# Minibinder swaps against a GrpB family protein

The target was a bacterial GrpB family protein: MPVVLADYDPAWPAIAAGLAARLEVLGSVLATLHHIGSTSVPGLVAKPIIDLMPVVTDVDALDQLRSRVESLGFEWHGELGIAGRRYCTLDDIGHRRAQLHFFAAGAPNVERHLAFRDYLRAHPEAARDYAREKRRARDLHPNDSHAYGDEKAAWIEEAEKRALLWVSEGRPSHRLAS

Starting binder: MYRMDASERRKYERLLREALAYLDRKFASMPDATPEERAQIVRRLAADYASGDGGDWDGPYDPDHTELLAALAAYR

Predicted structure:
Amino acid sequence: MPVVLADYDPAWPAIAAGLAARLEVLGSVLATLHHIGSTSVPGLVAKPIIDLMPVVTDVDALDQLRSRVESLGFEWHGELGIAGRRYCTLDDIGHRRAQLHFFAAGAPNVERHLAFRDYLRAHPEAARDYAREKRRARDLHPNDSHAYGDEKAAWIEEAEKRALLWVSEGRPSHRLAS
Amino acid sequence: MYRMDASERRKYERLLREALAYLDRKFASMPDATPEERAQIVRRLAADYASGDGGDWDGPYDPDHTELLAALAAYR
């Protein structure tokens, strides 16, 4: 499969917000929702796939609303290897459009995703380094998305460590980009 | 405990087969890899595959991929 990297599209926040608004069908089970992943970082090259992290009050309550999620056109994949997650995908004619990563409020996964996003938002040099790493990995594996992901893994792991440390040391009065 | 339905099980089993096929290719290209290097590759692959269903993920790796790690742990 070709590895597709698109320049940052300023429409991505609005597309994410539109998808997020549709998830309001989950009512009070939906506590909050975050746009995450590379499309959530202004200026960052990304696969043009929106990642959302809807935070729910309780995953068992979310499971009772599975059909509502499916009625929006998402395919439900359950945990798919990450305990406590509910993973969903939205495809359009074989093209991935969006991914949902549901977690319960208080799950450590939530902080990790937000730390990574907020770090890249607050550190343009780190975001530029990540863009270079993505392009390097794409150039090495233009038609193998698994090899592309594997090539970037060490960089992502180290960036996540820096993001978590930065959060632990600076805990700003707002989430840095607000 | 969350229980997979048949469709979810098929997706998980496909993901596992893809991960194992990739590990075969990767290790064939690295005949001199140390046991430490192999283990690190397996851990990172499990995180990448679980997070974004097989190499499409551009975010942080979640550390709790116990089921996928268990399935891959016998590879070595």
């Amino acid at each position: 499969m070709p590895v597709v990297l698109a320049d940052y599209d300023p429409a991505w926040p609005a597309i994410a917000a539109g998808l997020a608004a549709r998830l309001e069908v989950l009512g009070s089970v939906l506590a909050t929702l975050h746009h995450i992943g590379s499309t959530s970082v202004p200026g960052l090259v990304a696969k043009p796939i929106i990642d959302l992290m809807p935070v729910v009050t309780d995953v068992d309550a979310l499971d009772q609303l599975r059909s509502r999620v499916e009625s929006l056109g998402f395919e439900w994949h359950g945990e798919l290897g990450i305990a406590g997650r509910r993973y969903c995908t939205l495809d359009d004619i074989g093209h991935r459009r969006a991914q949902l990563h549901f977690f319960a409020a208080g799950a450590p996964n939530v902080e990790r995703h937000l730390a990574f996003r907020d770090y890249l938002r607050a550190h343009p040099e780190a975001a530029r380094d990540y863009a270079r790493e993505k392009r390097r990995a794409r150039d090495l594996h233009p038609n193998d998305s698994h090899a592309y992901g594997d090539e970037k893994a060490a960089w992502i792991e180290e960036a996540e460590k820096r993001a978590l440390l930065w959060v632990s040391e600076g805990r700003p009065s707002h989430r840095l980009a607000s | 405990m969350y229980r997979m339905d048949a469709s979810e099980r098929r997706k998980y089993e496909r993901l596992l087969r893809e991960a194992l096929a990739y590990l075969d290719r990767k290790f064939a290209s690295m005949p001199d890899a140390t046991p430490e290097e192999r283990a690190q590759i397996v851990r990172r692959l499990a995180a990448d595959y679980a997070s974004g269903d097989g190499g499409d993920w551009d975010g942080p790796y979640d550390p709790d991929h116990t089921e996928l790690l268990a399935a891959l742990a016998a590879y070595r």

All structures and outcomes were computed rather than measured, with each effect judged by comparing predicted interfaces.

Mutant 1. Affinity annotation (Y2D/D53L): a large predicted decline from the starting design, which remained the baseline. Binder loop residue Y2 had hydrogen-bonded to target W76 and rested against target G78, E79 and R86. In another loop, binder D53 had made a hydrogen bond to target Y87 and a salt bridge to target R96. The mutant could not be placed reliably. Losing either the ring or the salt bridge could have been responsible.

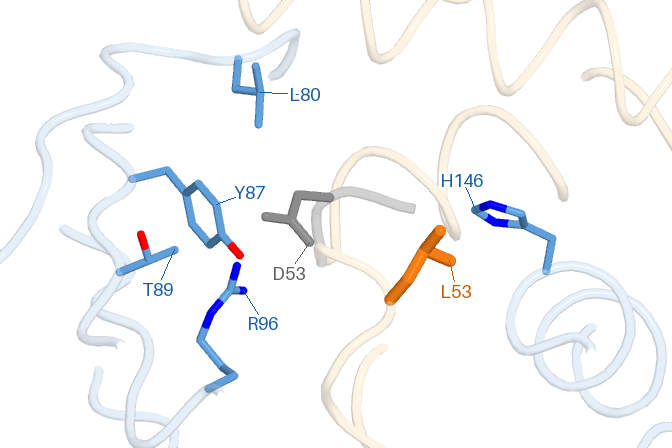
D53L overlaid on the baseline pose, with the old side chain gray, the new one orange, and target residues including Y87 and R96 blue. In every panel, a dashed line is a polar contact in that particular model; a bond that most other predictions lack is treated as absent in the text.

Mutant 2. Y61G/D64N was worth a look, because it improved predicted binding. Both binder loop positions kept their backbone hydrogen bonds, 61 to target R112 and 64 to target A83. Glycine gave up the tyrosine's packing against target A153 and I156, while binder P60 exchanged target H113 for I156. Binder D56 gained a salt bridge to target R96, binder W57 reached target G37, and binder D62 stopped packing against target N109. Removing the ring may have let the loop settle better, although neither swap was tested alone. Both entered the baseline.

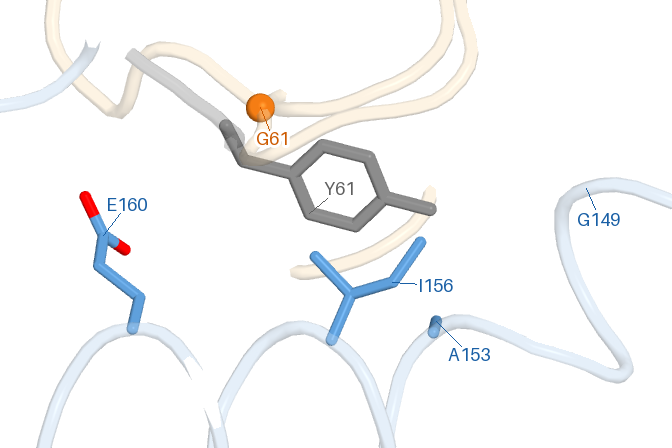
Y61G with target A153, I156 and E160.

Mutant 3. Predicted binding verdict, A50Y/G54H in the binder: greatly worsened. A50, in the binder's second helix, had nestled against target G81 and I82, with a backbone hydrogen bond to target R85. The backbone of binder loop residue G54 had bonded to target H146. No dependable pose emerged, possibly because one or both sites lacked room for a ring.

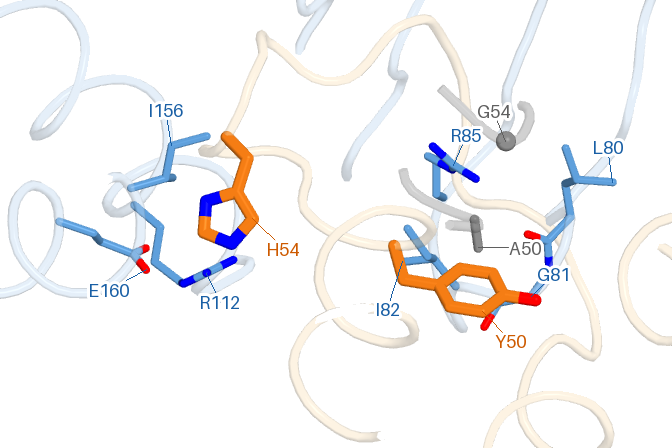
A50Y/G54H overlaid on the baseline pose, with target G81, I82 and R85.

Mutant 4. Owing to Y49T/W57A, the modelled complex weakened sharply. Y49, in the binder's second helix, had both packed against and hydrogen-bonded to target H146. Binder loop residue W57 had lain against target I36, G37, D51 and H113. The mutant docked differently, with its T49 on target L80 and its A57 only grazing the target. The two smaller side chains probably could not replace the broad aromatic surfaces that supported the earlier pose.

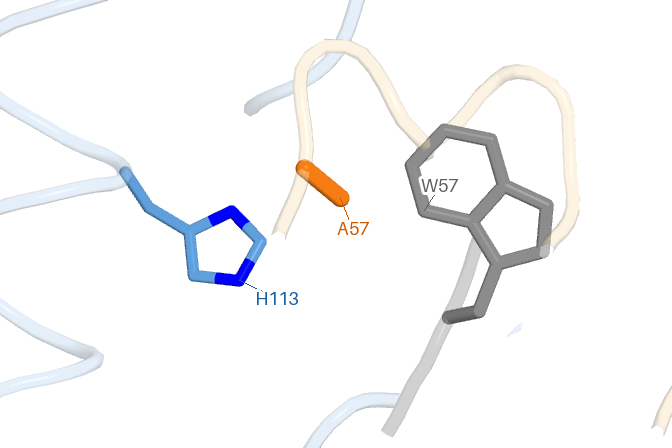
W57A with target H113, the old binder overlaid on the new pose.

Mutant 5. The outcome of D56Y/H65A for engagement of the target was a predicted improvement. Binder loop residue D56 had touched target I49, with a salt bridge to target R96 and a backbone hydrogen bond to target Q99. The tyrosine instead lay against target M1 and R96, and methionine and arginine both make good partners for an aromatic ring. Binder position 65 only brushed target G81 and I82 before and after, while binder R44 lost contact with target A154. The contacts made Y56 the likelier contributor, without isolating it. Both swaps joined the baseline.

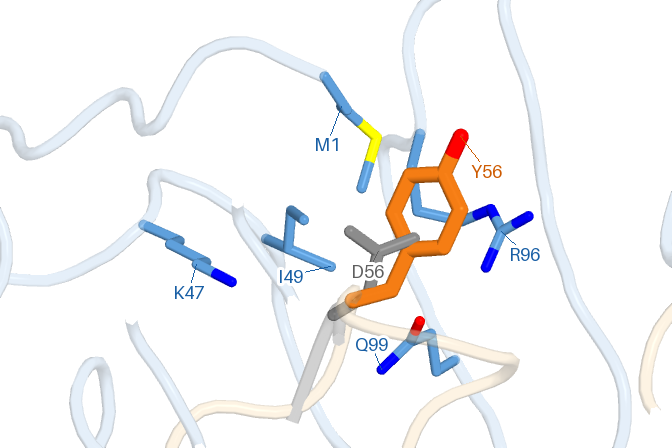
D56Y with target M1, I49, R96 and Q99.

Mutant 6. Affinity annotation (Y22M/G59V): a steep predicted drop from the baseline. Y22, in the binder's first helix, had covered target H146, A147 and D150 and hydrogen-bonded to the last of these. Binder loop residue G59 had scarcely touched target Y130 and I156. The mutant's placement was uncertain. Methionine lacks the tyrosine's hydroxyl, and valine restricts a backbone far more than glycine does, so either could have hurt.

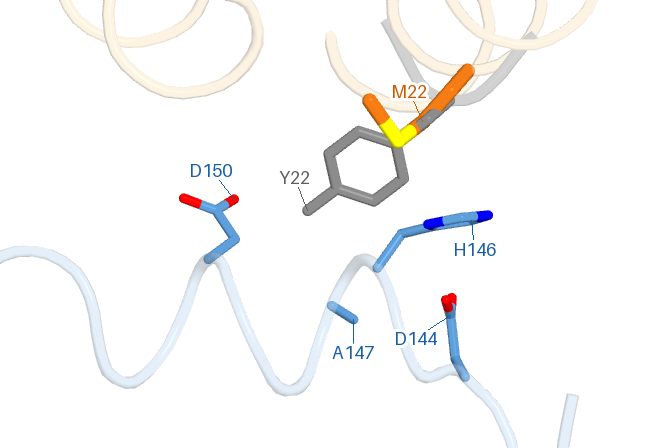
Y22M overlaid on the baseline pose, with target H146, A147 and D150.

Mutant 7. S51N/E67N was worth a look, because it impaired predicted binding. Position 51, in the binder's second helix, kept its backbone hydrogen bond to target R85. In the third helix, E67N removed a negative charge close to target E79 and left only glancing contact with target E79 and G81. Relieving that repulsion might have been expected to help, so the contacts did not explain the loss.

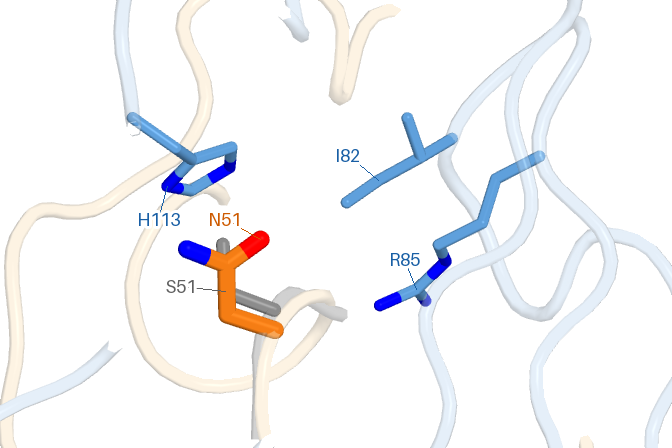
S51N with target I82, R85 and H113.

Mutant 8. Predicted binding verdict, G54L/P60R in the binder: much worse. Binder G54 had bonded through its backbone to target H146, and P60 in the same loop had sat against the hydrophobic target residues F116 and I156. No trustworthy pose was found. Arginine may have suited that nonpolar patch poorly, and replacing both a glycine and a proline could have distorted the loop.

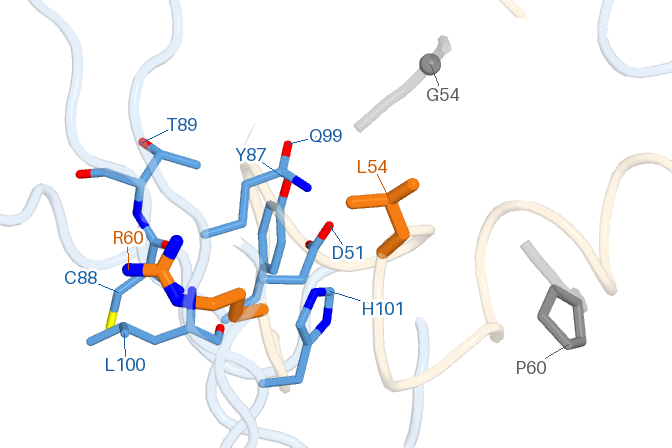
G54L/P60R overlaid on the baseline pose, with target D51, Y87, Q99 and H101.

Mutant 9. Owing to R25A/G54L, the complex was predicted to weaken greatly. In the binder's first helix, alanine lost the salt bridge from R25 to target D144. Binder L54 only skimmed target S145, without the glycine's backbone bond to target H146. The pose shifted, separating binder K11 from target W76 and H77, and binder Y22 from target A147. This again suggested that position 54 needed glycine, although a second swap always accompanied its replacement.

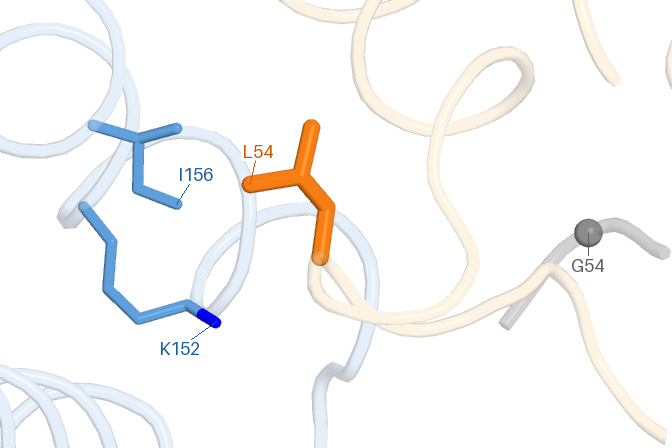
G54L with target K152 and I156, the old binder overlaid on the new pose.

Mutant 10. The outcome of Y56D/N64D for engagement of the target was a large predicted loss. Both swaps restored starting residues. Binder D56 formed a salt bridge to target K47 in place of the ring's packing against target M1 and R96. Binder D64 gained a hydrogen bond to target N109, where the asparagine had made only faint contact, and binder W57 lost target G37. The new polar bonds apparently did not make up for the lost packing.

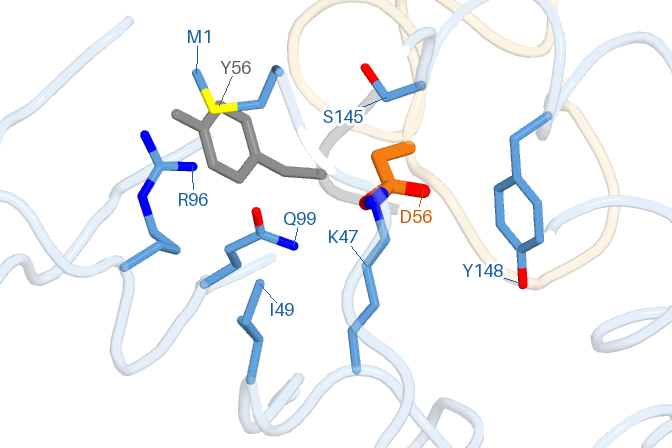
Y56D with target M1, K47 and R96.

Mutant 11. Affinity annotation (L15I/W57K): a large computed decline from the baseline. L15, in the binder's first helix, had leaned on target L80, and binder W57 on target G37, D51 and H113. The mutant had no reliable placement. Lysine could in principle pair with target D51, but it lacks tryptophan's flat surface. That seemed the more disruptive change, although isoleucine's branching could also have mattered in a helix.

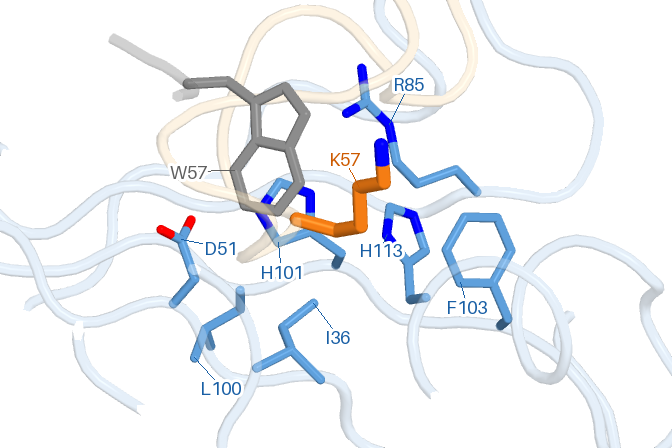
W57K overlaid on the baseline pose, with target D51, H101 and H113.

Mutant 12. D53I/Y56M merited a look, because it severely impaired modelled binding. Binder D53 had contacted target L80 and Y87 and formed a salt bridge to target R96, while binder Y56 had rested on target M1 and R96. The prediction settled on no convincing pose. Depriving that arginine of both an acidic partner and an aromatic neighbour was a plausible cause.

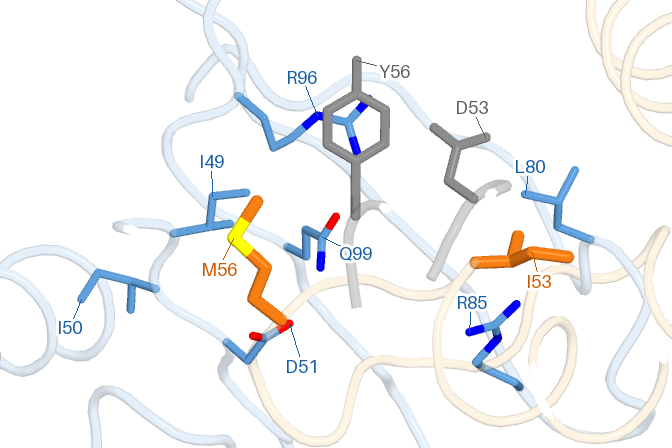
D53I/Y56M overlaid on the baseline pose, with target I49, L80 and R96.

Mutant 13. Predicted binding verdict, R44M/Y49F in the binder: far worse. These swaps in the second helix removed the charge that had paired with target E157 and the hydroxyl of the tyrosine bonded to target H146. The binder adopted another pose, with its M44 against target D91, G94, H95 and R96 and its F49 against target L80. One or both polar contacts had probably helped to orient the helix.

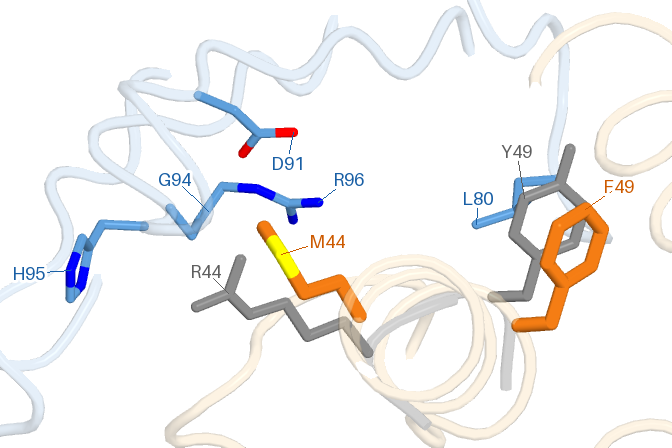
R44M/Y49F with target L80, D91, H95 and R96, the old binder overlaid on the new pose.

Mutant 14. Owing to Y56E/E67D, the computed complex weakened substantially. Binder E56 only brushed target M1, K47, R96 and nearby residues, losing the ring's packing without gaining a salt bridge. Binder D67 still held a negative charge near target E79. The result fitted a preference for a ring over an acid at position 56, but E67D could have shared the blame.

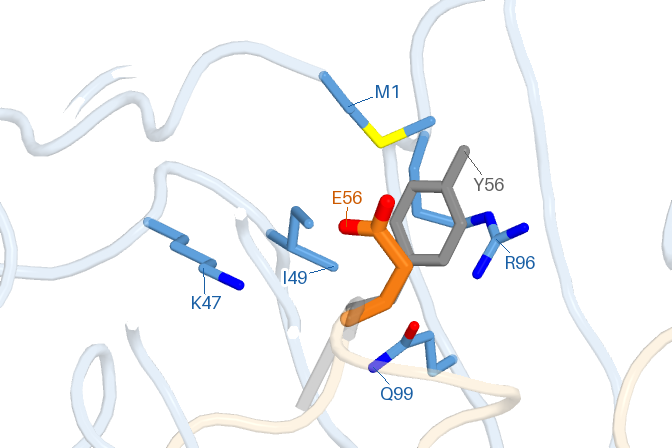
Y56E with target M1, K47 and R96.

Mutant 15. The outcome of E8S/Y22S for engagement of the target was a heavy predicted loss. Binder E8 had formed a salt bridge to target R66, hydrogen-bonded to target W76 and touched target H77. Farther along the first helix, binder Y22 had engaged target H146, A147 and D150. The mutant could not be positioned with confidence. Serine was probably too short to preserve either set of contacts.

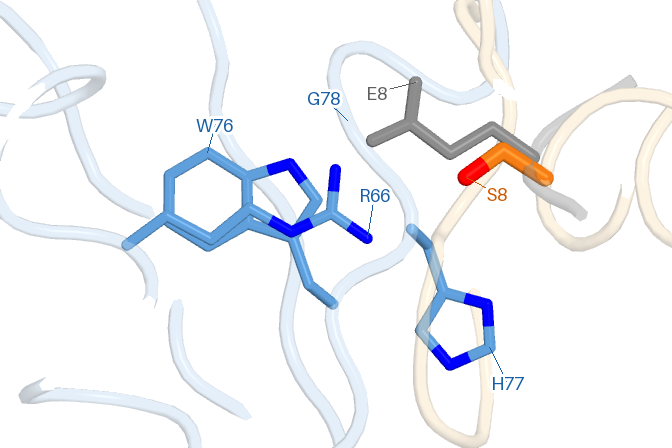
E8S overlaid on the baseline pose, with target R66, W76 and H77.

Mutant 16. Affinity annotation (L15F/E67D): a sharp predicted fall from the baseline. Binder F15 met target L80 as the leucine had, and binder D67 remained near the like-charged target E79. These similar contacts did not account for the result. E67D also appeared in mutant 14, so the larger side chain at position 15 could not be singled out.

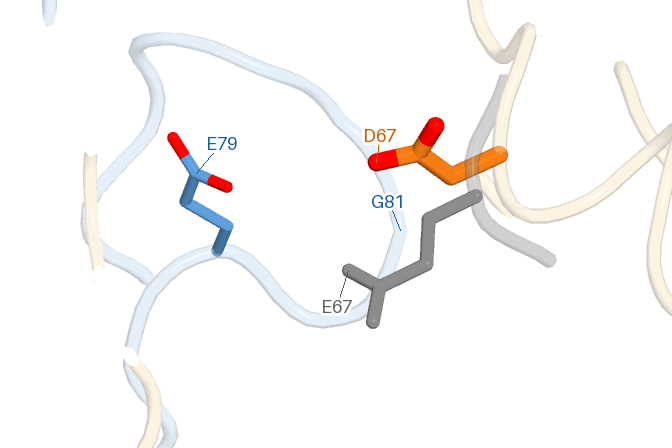
E67D with target E79 and G81.

Mutant 17. K26N/W57Q was worth a look, because it greatly impaired predicted binding. K26, in the binder's first helix, had formed a salt bridge to target D150, and binder W57 had fitted against target G37, D51 and H113. No credible pose resulted. The neutral amides presumably could not stand in for the lysine's charge, the tryptophan's surface, or both.

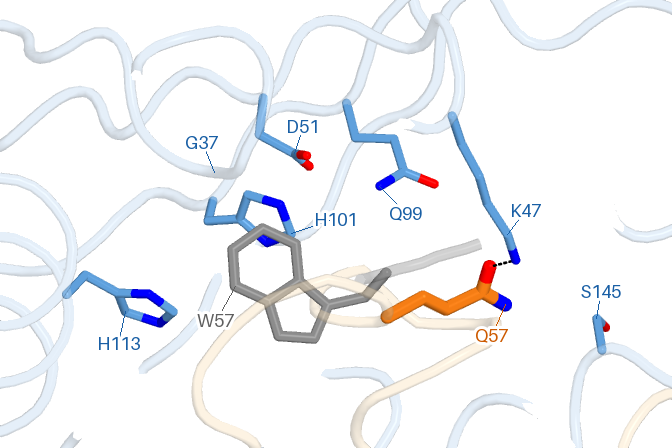
W57Q with target G37, D51 and H113.

The best design overall was mutant 5, carrying D56Y/Y61G/D64N/H65A. It was predicted to bind far better than the start, and its interface was modelled with confidence.

Final sequence: MYRMDASERRKYERLLREALAYLDRKFASMPDATPEERAQIVRRLAADYASGDGGYWDGPGDPNATELLAALAAYR

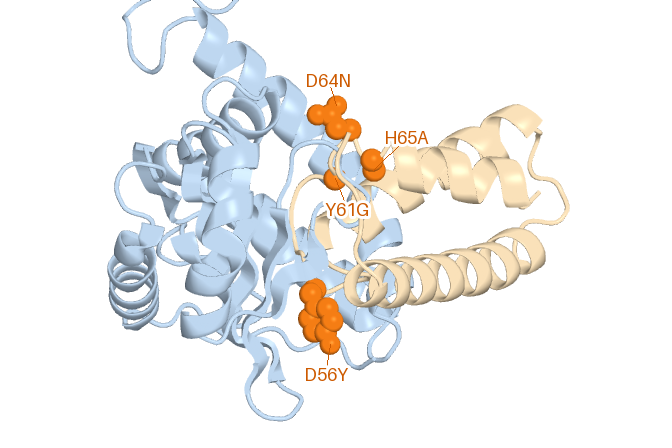
The whole final complex, with the target pale blue, the binder pale orange and the side chains that differ from the start as orange spheres.

Along the binder's helices, the predictions favored complementary charges: E8 for target R66, R25 for target D144, K26 for target D150 and R44 for target E157. They also favored leucine at 15 against target L80, and tyrosines able to both pack and hydrogen-bond at 22, 49 and loop position 2. Since every swap came paired with another, these preferences for single positions remained inferences.

In the long loop after the binder's second helix, the predictions favored an acid at 53 for target R96, tyrosine at 56 against target M1 and R96, tryptophan at 57 against target G37, D51 and H113, and proline at 60 against target F116 and I156. The best design had glycines at 54, 59 and 61, and its D58, never swapped, paired with target K134 and K152. The changes to avoid, by these predictions, were added bulk at binder positions 50, 54 or 59, hydrophobic residues at 53, acids at 56, and smaller side chains in place of W57.